Biochemist: This site on an IDEAL domain-containing protein from Bacillaceae mixes methionines and aromatic rings with aspartates and loop backbone. How does a binder cover the greasy parts while satisfying the polar groups beside them?

The target is: MWVLLKRKKNAGYTLFVPSGVRHEYPLVDLTEQKVVGTVIYKDKVYLKVLVNLKEDTVSVEGSVSDLGDLSMDKESYIDMFQSDARFFVNNHISDPQKYYEELNESIN

The starting nanobody is: QLQLVESGGGLVQAGGSMRLSCAASGSISNYFVGWHRQAPGKQRELVAAIYGRSTLYDDSVKGRFTISRDNTKNTVYLQMNSLKVEDTAVYYCARFYGSSYIADYWGQGTQVTVSS

The predicted pose of the binder on its target:
Amino acid sequence: MWVLLKRKKNAGYTLFVPSGVRHEYPLVDLTEQKVVGTVIYKDKVYLKVLVNLKEDTVSVEGSVSDLGDLSMDKESYIDMFQSDARFFVNNHISDPQKYYEELNESIN
Amino acid sequence: QLQLVESGGGLVQAGGSMRLSCAASGSISNYFVGWHRQAPGKQRELVAAIYGRSTLYDDSVKGRFTISRDNTKNTVYLQMNSLKVEDTAVYYCARFYGSSYIADYWGQGTQVTVSS
């Protein structure tokens, strides 16, 4: 169940990985202020959200309805990815996975 | 510095109910907040999490536990019904940032003991 970040789980911290549902950021473009977030289950992309902070727009493809209780609803994912996009751009984070791996190592 | 303070734990008979509270001294609006538990000799495990209006539950507590949030009190709740002896643990509240899987703040924990 706790697959993607298993190697970083320790030291009083619990990595939250929903029941096989993963979140990835295939695109973070700091210059254009565009961030793509994806919701993935069993290697299939169910939801893709493009956040454009320059244009203050959001584009959404797909659906999480088939995931039922395994995932959050679509609106919550859109809000989460928008918040994450603002965080990445404001803090100049172009590689969120690397950022989180380094943060986890410094805490542990 | 964000502080998370758990309360509401104690002793309860199996089949009973209990509500835990996690009061936050700072913003939790754009964060996952999770309830975790650790039984003696076991690893700390996620029980439930909330982000916005969305909730997620471990299979072992689905249908029995409900996580909720009161934004006016900046507090997250865990309503625990149909308690079992196996639910005995120290329960911790934690905040996670966005889709990150790293908790950056933990409470001190509250003991829940379920007697048969």

Structural biologist: Every structure and binding outcome here is a computational estimate, and none has been measured. Numbering runs sequentially along each chain, without an antibody scheme.

Biochemist: The first round is Y51W, in the binder's CDR2. What happens?

Structural biologist: Y51 lies against target M72, D79 and M80 and hydrogen-bonds to D79. The swap makes no real difference in silico, so the start remains the running best. Tryptophan keeps both methionines and the bond while reaching target S83, so either ring seems adequate.

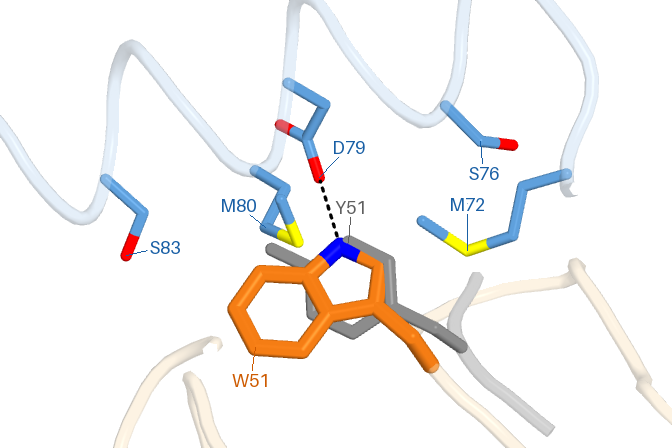
Y51W beside target M72, D79, M80 and S83, with the old side chain gray, the new one orange and target residues blue. Only one of the repeated predictions is pictured each time, with dashes for its possible hydrogen bonds; only those that persist from model to model count as bonds in the text.

Biochemist: And S54P, in the same loop?

Structural biologist: S54 touches target M72 and hydrogen-bonds to D73 and S76. The variant underperforms in silico, and its placement is uncertain. Proline removes the hydroxyl and constrains the backbone, and either could matter.

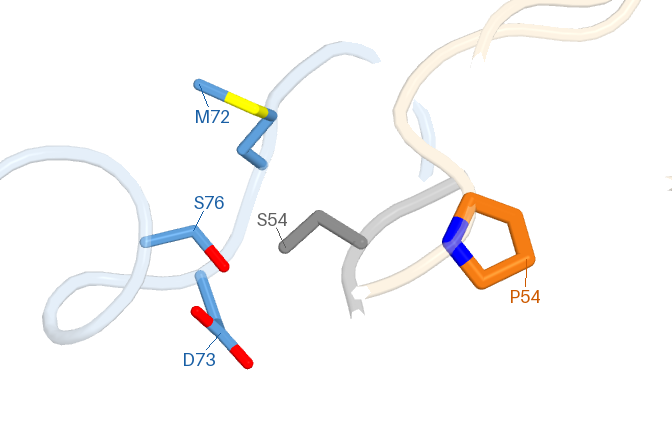
S54P laid onto the earlier pose, near target M72, D73 and S76.

Biochemist: What about F32Y, in CDR1?

Structural biologist: F32 sits among target F16, M72 and M80. With tyrosine, the modelled interface deteriorates. No reliable pose emerges, but the added hydroxyl plausibly crowds these nonpolar neighbours.

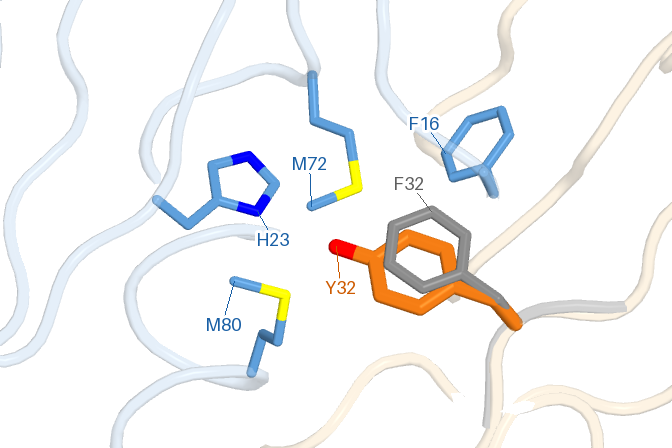
F32Y laid onto the earlier pose, near target F16, H23, M72 and M80.

Biochemist: How does F32L fare?

Structural biologist: It replaces the same ring against target F16, M72 and M80, and it outperforms the start in silico, becoming the running best. Leucine only grazes M72, but binder L56 now meets that methionine, binder K62 forms a salt bridge with target D69, and the backbone of binder S99 bonds to target H23. A smaller nonpolar residue may let the surrounding surface settle.

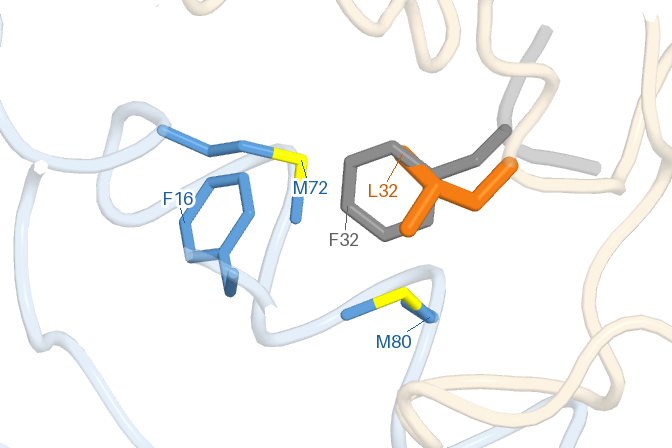
F32L with target F16, M72 and M80.

Biochemist: What does Y97I do in CDR3?

Structural biologist: Y97 now rests on target F87 and L103. The modelled interface improves, and I97 is carried forward. Isoleucine keeps only L103 as the binder shifts, suggesting that a compact hydrophobe suits this helical surface.

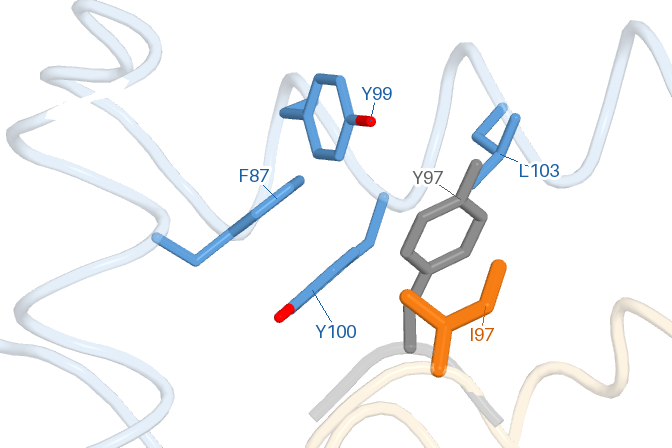
Y97I with target F87, Y99, Y100 and L103.

Biochemist: Suppose Y51W and S54M come together.

Structural biologist: Y51 contacts target M72, S76, D79 and M80, while S54 touches M72 and bonds to D73 and S76. The pair underperforms badly in silico, with no dependable pose. Tryptophan was tolerated earlier, so methionine or the combined bulk is suspect, but neither is isolated.

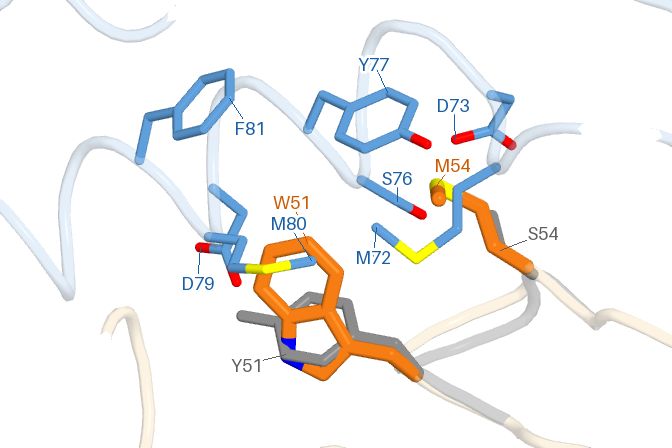
Y51W and S54M laid onto the earlier pose, near target M72, D73, S76, D79 and M80.

Biochemist: And G52S with T55G?

Structural biologist: Neither original residue touches the target consistently. This variant outperforms the running best in silico, and both swaps stay. In a shifted pose, S52 brushes target S76 and G55 makes a backbone-to-backbone hydrogen bond with target M72. Binder L32, S54 and Y57 gain packing on target M80, D73 and D69 respectively, although Y51 loses its bond to target D79 and binder L46 leaves target F16. Glycine's flexibility may help the backbones pair, but the credit cannot be divided.

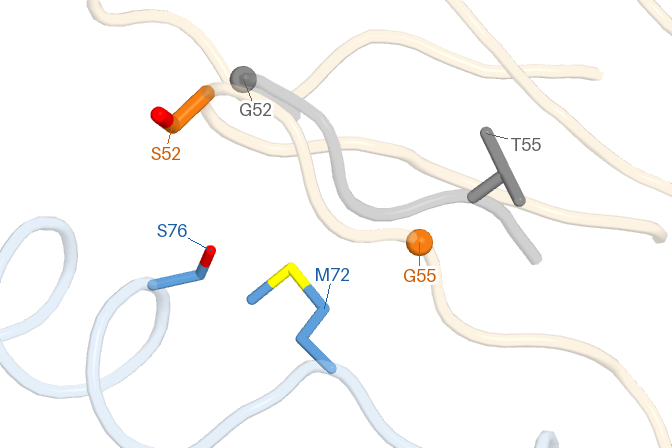
G52S and T55G with target M72 and S76.

Biochemist: What comes of Y51F?

Structural biologist: Y51 is now packed against target M72, D79 and M80. Without its hydroxyl, the modelled interface deteriorates. Phenylalanine keeps those partners, but the pose moves. Despite new hydrogen bonds, binder L32, Y57 and D58 lose target M80, D69 and S19 respectively, which may be the cost.

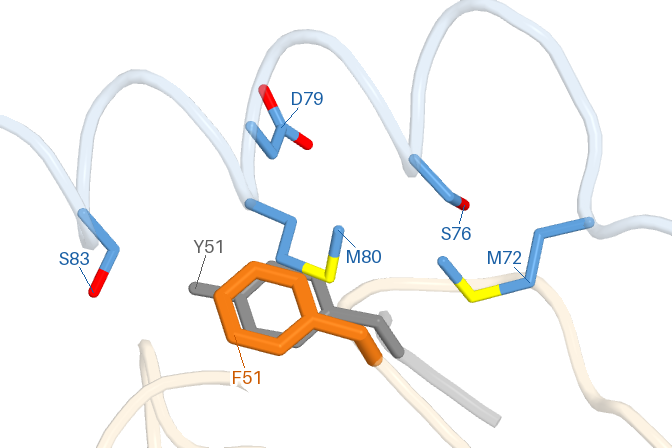
Y51F with target M72, S76, D79 and M80.

Biochemist: What if Y51F is paired with G98Y?

Structural biologist: Y51 starts from the same contacts, and G98 just skims target D84 and Y100. The result is about level in silico, so neither swap is kept. F51 adds target S83, while Y98 lies against target D84, F87, F88 and Y99. That new packing may offset the cost of phenylalanine.

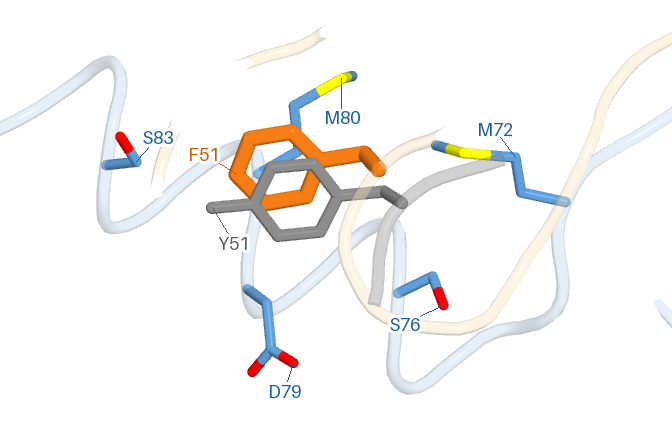
Y51F with target M72, D79, M80 and S83.

Biochemist: How about Y101L, in CDR3?

Structural biologist: Y101 leans on target H23 and hydrogen-bonds to the backbone of V21. The modelled interface deteriorates sharply. Leucine meets target V17 instead, and the binder shifts. Its side chain has neither a ring nor a polar group, so it probably cannot hold this spot.

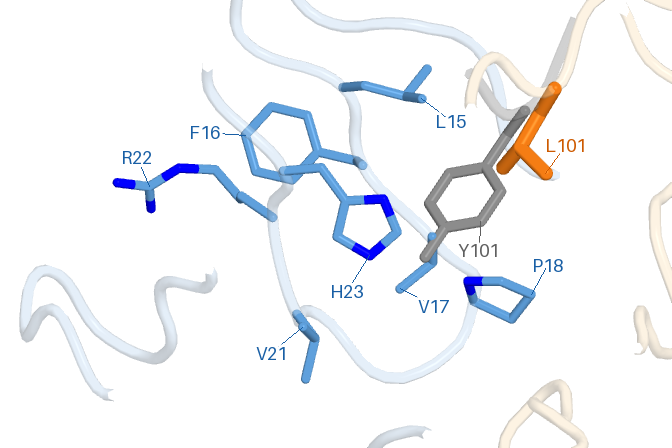
Y101L with target V17, V21 and H23.

Biochemist: And G98Y alone?

Structural biologist: Glycine has only its glancing contact with target D84 and Y100. The swap underperforms in silico. Here tyrosine reaches just target F87, while binder S99 loses its packing on target H23 and its backbone bond to D84. The ring's fit seems to depend on the swaps accompanying it.

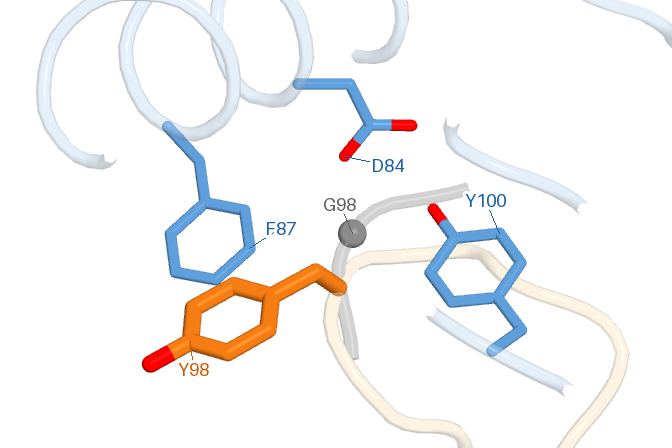
G98Y with target D84, F87 and Y100.

Biochemist: What does Y101Q give?

Structural biologist: It replaces the tyrosine at target V21 and H23, and the design underperforms by a wide margin in silico. Glutamine lies against target F16 and V17 in an altered pose. It does not recover the V21 bond, so polarity alone appears insufficient.

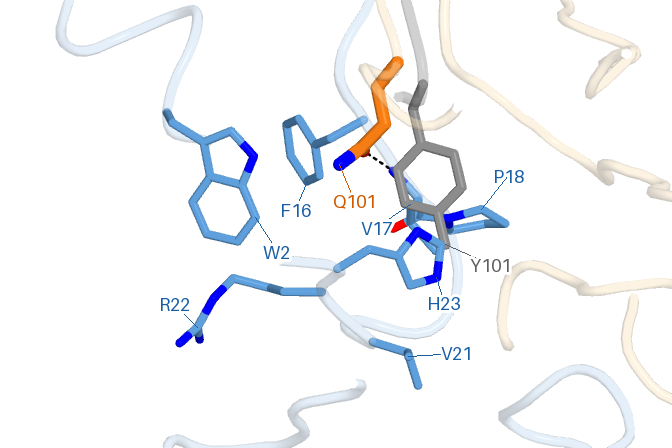
Y101Q with target F16, V17, V21 and H23.

Biochemist: And G98Y together with Y101L?

Structural biologist: G98 lightly touches target D84 and Y100, and Y101 engages target V21 and H23. The modelled interface deteriorates greatly. Y98 spreads over target D84, F87, F88, Y99 and Y100 and bonds to Y99, but L101 finds no steady partner. Extra packing at one position apparently cannot replace what the other loses.

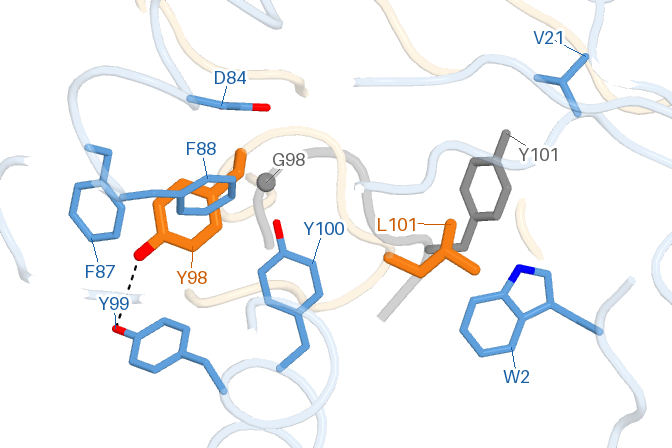
G98Y and Y101L with target V21, D84, F87, F88, Y99 and Y100.

Biochemist: Back in CDR2, what about G55N with L56Y?

Structural biologist: G55 pairs with the backbone of target M72, and L56 nestles against target V21, S71 and M72. In silico the pair underperforms severely, and it cannot be placed with confidence. Larger side chains may obstruct the close approach of the backbones, though either swap could be responsible.

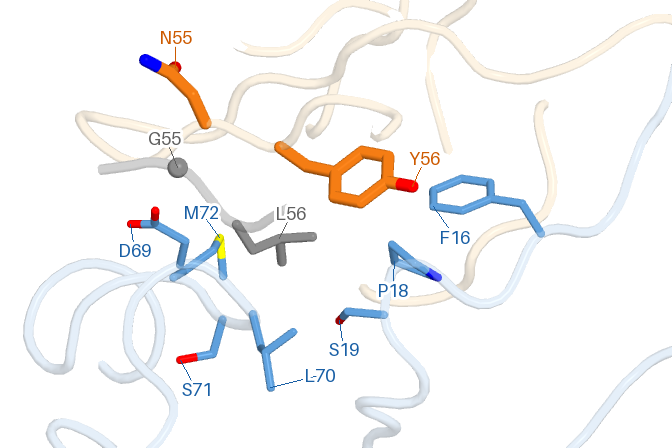
G55N and L56Y with target D69, L70, S71 and M72.

Biochemist: How does S54K compare?

Structural biologist: S54 touches target M72 and D73 and bonds to the D73 backbone. The modelled interface holds about steady, and serine stays. Lysine keeps contact with D73 and bonds to the backbones of target G68 and S71, while binder D59 loses its bond to target Y41. A long side chain seems acceptable here if it finds polar partners.

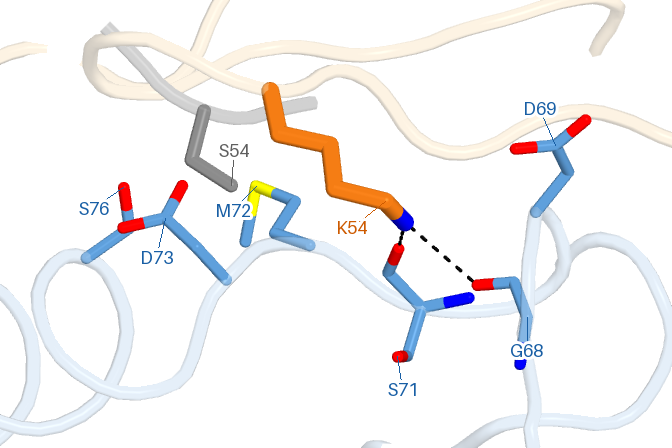
S54K with target G68, S71, M72 and D73.

Biochemist: And Y101G?

Structural biologist: This removes the side chain that meets target V21 and H23. The variant underperforms heavily in silico. Glycine scarcely reaches target L15, and as the pose shifts, binder L32 and Y57 lose target M80 and D69. The tyrosine may therefore help orient the whole binder.

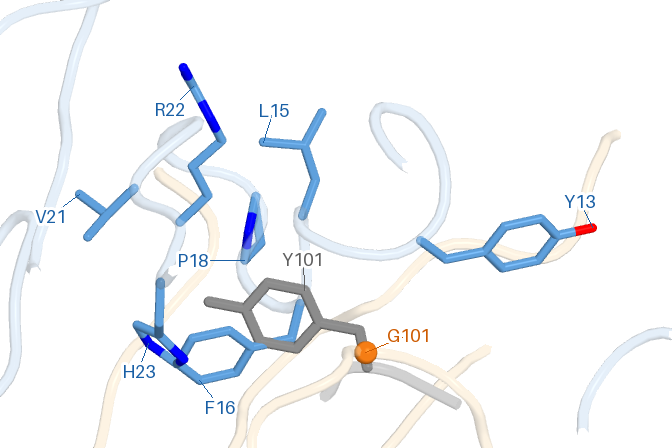
Y101G with target L15, V21 and H23.

Biochemist: What happens with Y51F plus Y101L?

Structural biologist: Y51 covers target M72, D79 and M80, and Y101 holds target V21 and H23. The modelled interface deteriorates. F51 keeps its partners, while L101 moves to target L15 and F16 in a shifted pose. The loss is milder than with Y101L alone, and the contacts do not clearly explain why.

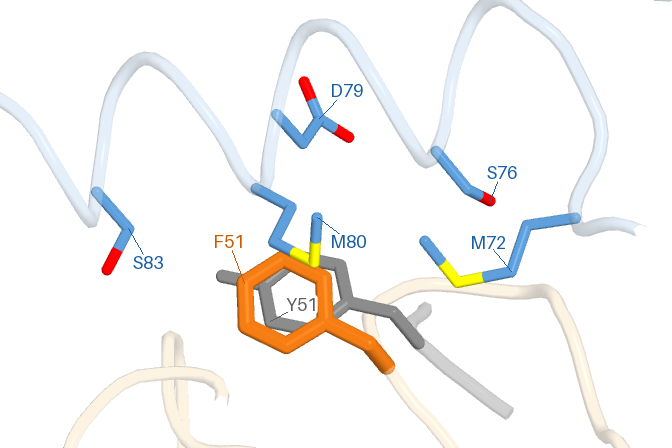
Y51F with target M72, D79 and M80.

Biochemist: What about I97P?

Structural biologist: I97 sits against target Y100 and L103. With proline, the modelled interface deteriorates steeply, leaving no trustworthy pose. Proline lacks a backbone NH and restricts the chain, so it may distort CDR3 as well as sacrifice packing.

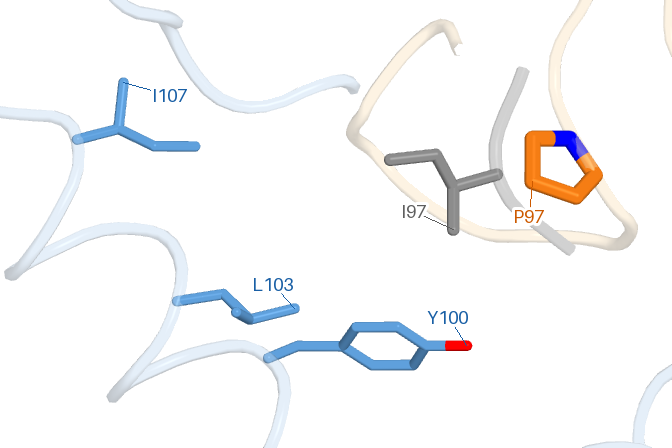
I97P with target Y100, L103 and I107.

Biochemist: Which design is best overall?

Structural biologist: The one carrying F32L, G52S, T55G and Y97I. It far outperforms the start in silico, although confidence in its predicted interface is only moderate.

Its sequence is: QLQLVESGGGLVQAGGSMRLSCAASGSISNYLVGWHRQAPGKQRELVAAIYSRSGLYDDSVKGRFTISRDNTKNTVYLQMNSLKVEDTAVYYCARFIGSSYIADYWGQGTQVTVSS

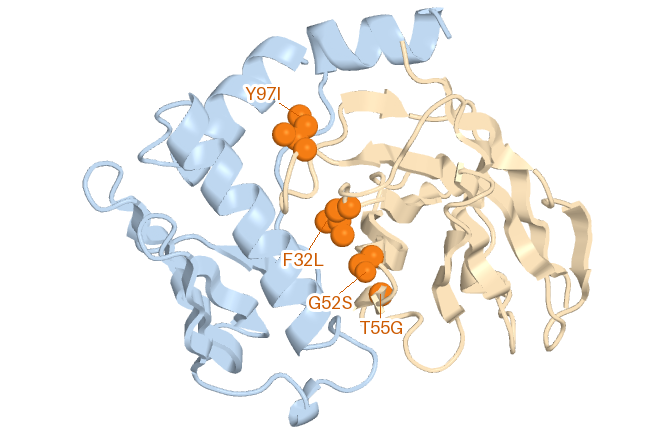
The whole final complex, with the target pale blue, the binder pale orange and side chains that differ from the start as orange spheres.

Biochemist: So what does this target want from a binder?

Structural biologist: The predictions favor compact hydrophobes at binder positions 32 and 97: leucine beside target M80, and isoleucine against target Y100 and L103. Most consistently, they favor tyrosine at binder 101, with its ring on target H23 and a hydrogen bond to the V21 backbone. Nearby, binder S99 bonds to target H23, Y25 and D84, and binder I102 covers target L15, Y100 and N104, though no swap tests those two.

In CDR2, they favor an aromatic with a polar group at 51, over target M72, D79 and M80, and a hydrogen-bonding side chain at 54. They also favor S52 and G55 as a pair, in a pose where binder G55 and Y57 bond backbone to backbone with target M72 and L70.

They disfavor proline at binder 54 or 97, tyrosine at 32, the bulkier pairs tried at 51 and 54 or at 55 and 56, and every replacement tried for Y101. Tyrosine at 98 brings no predicted gain even when it adds contacts, so preserving the existing fit appears to matter more than covering extra surface.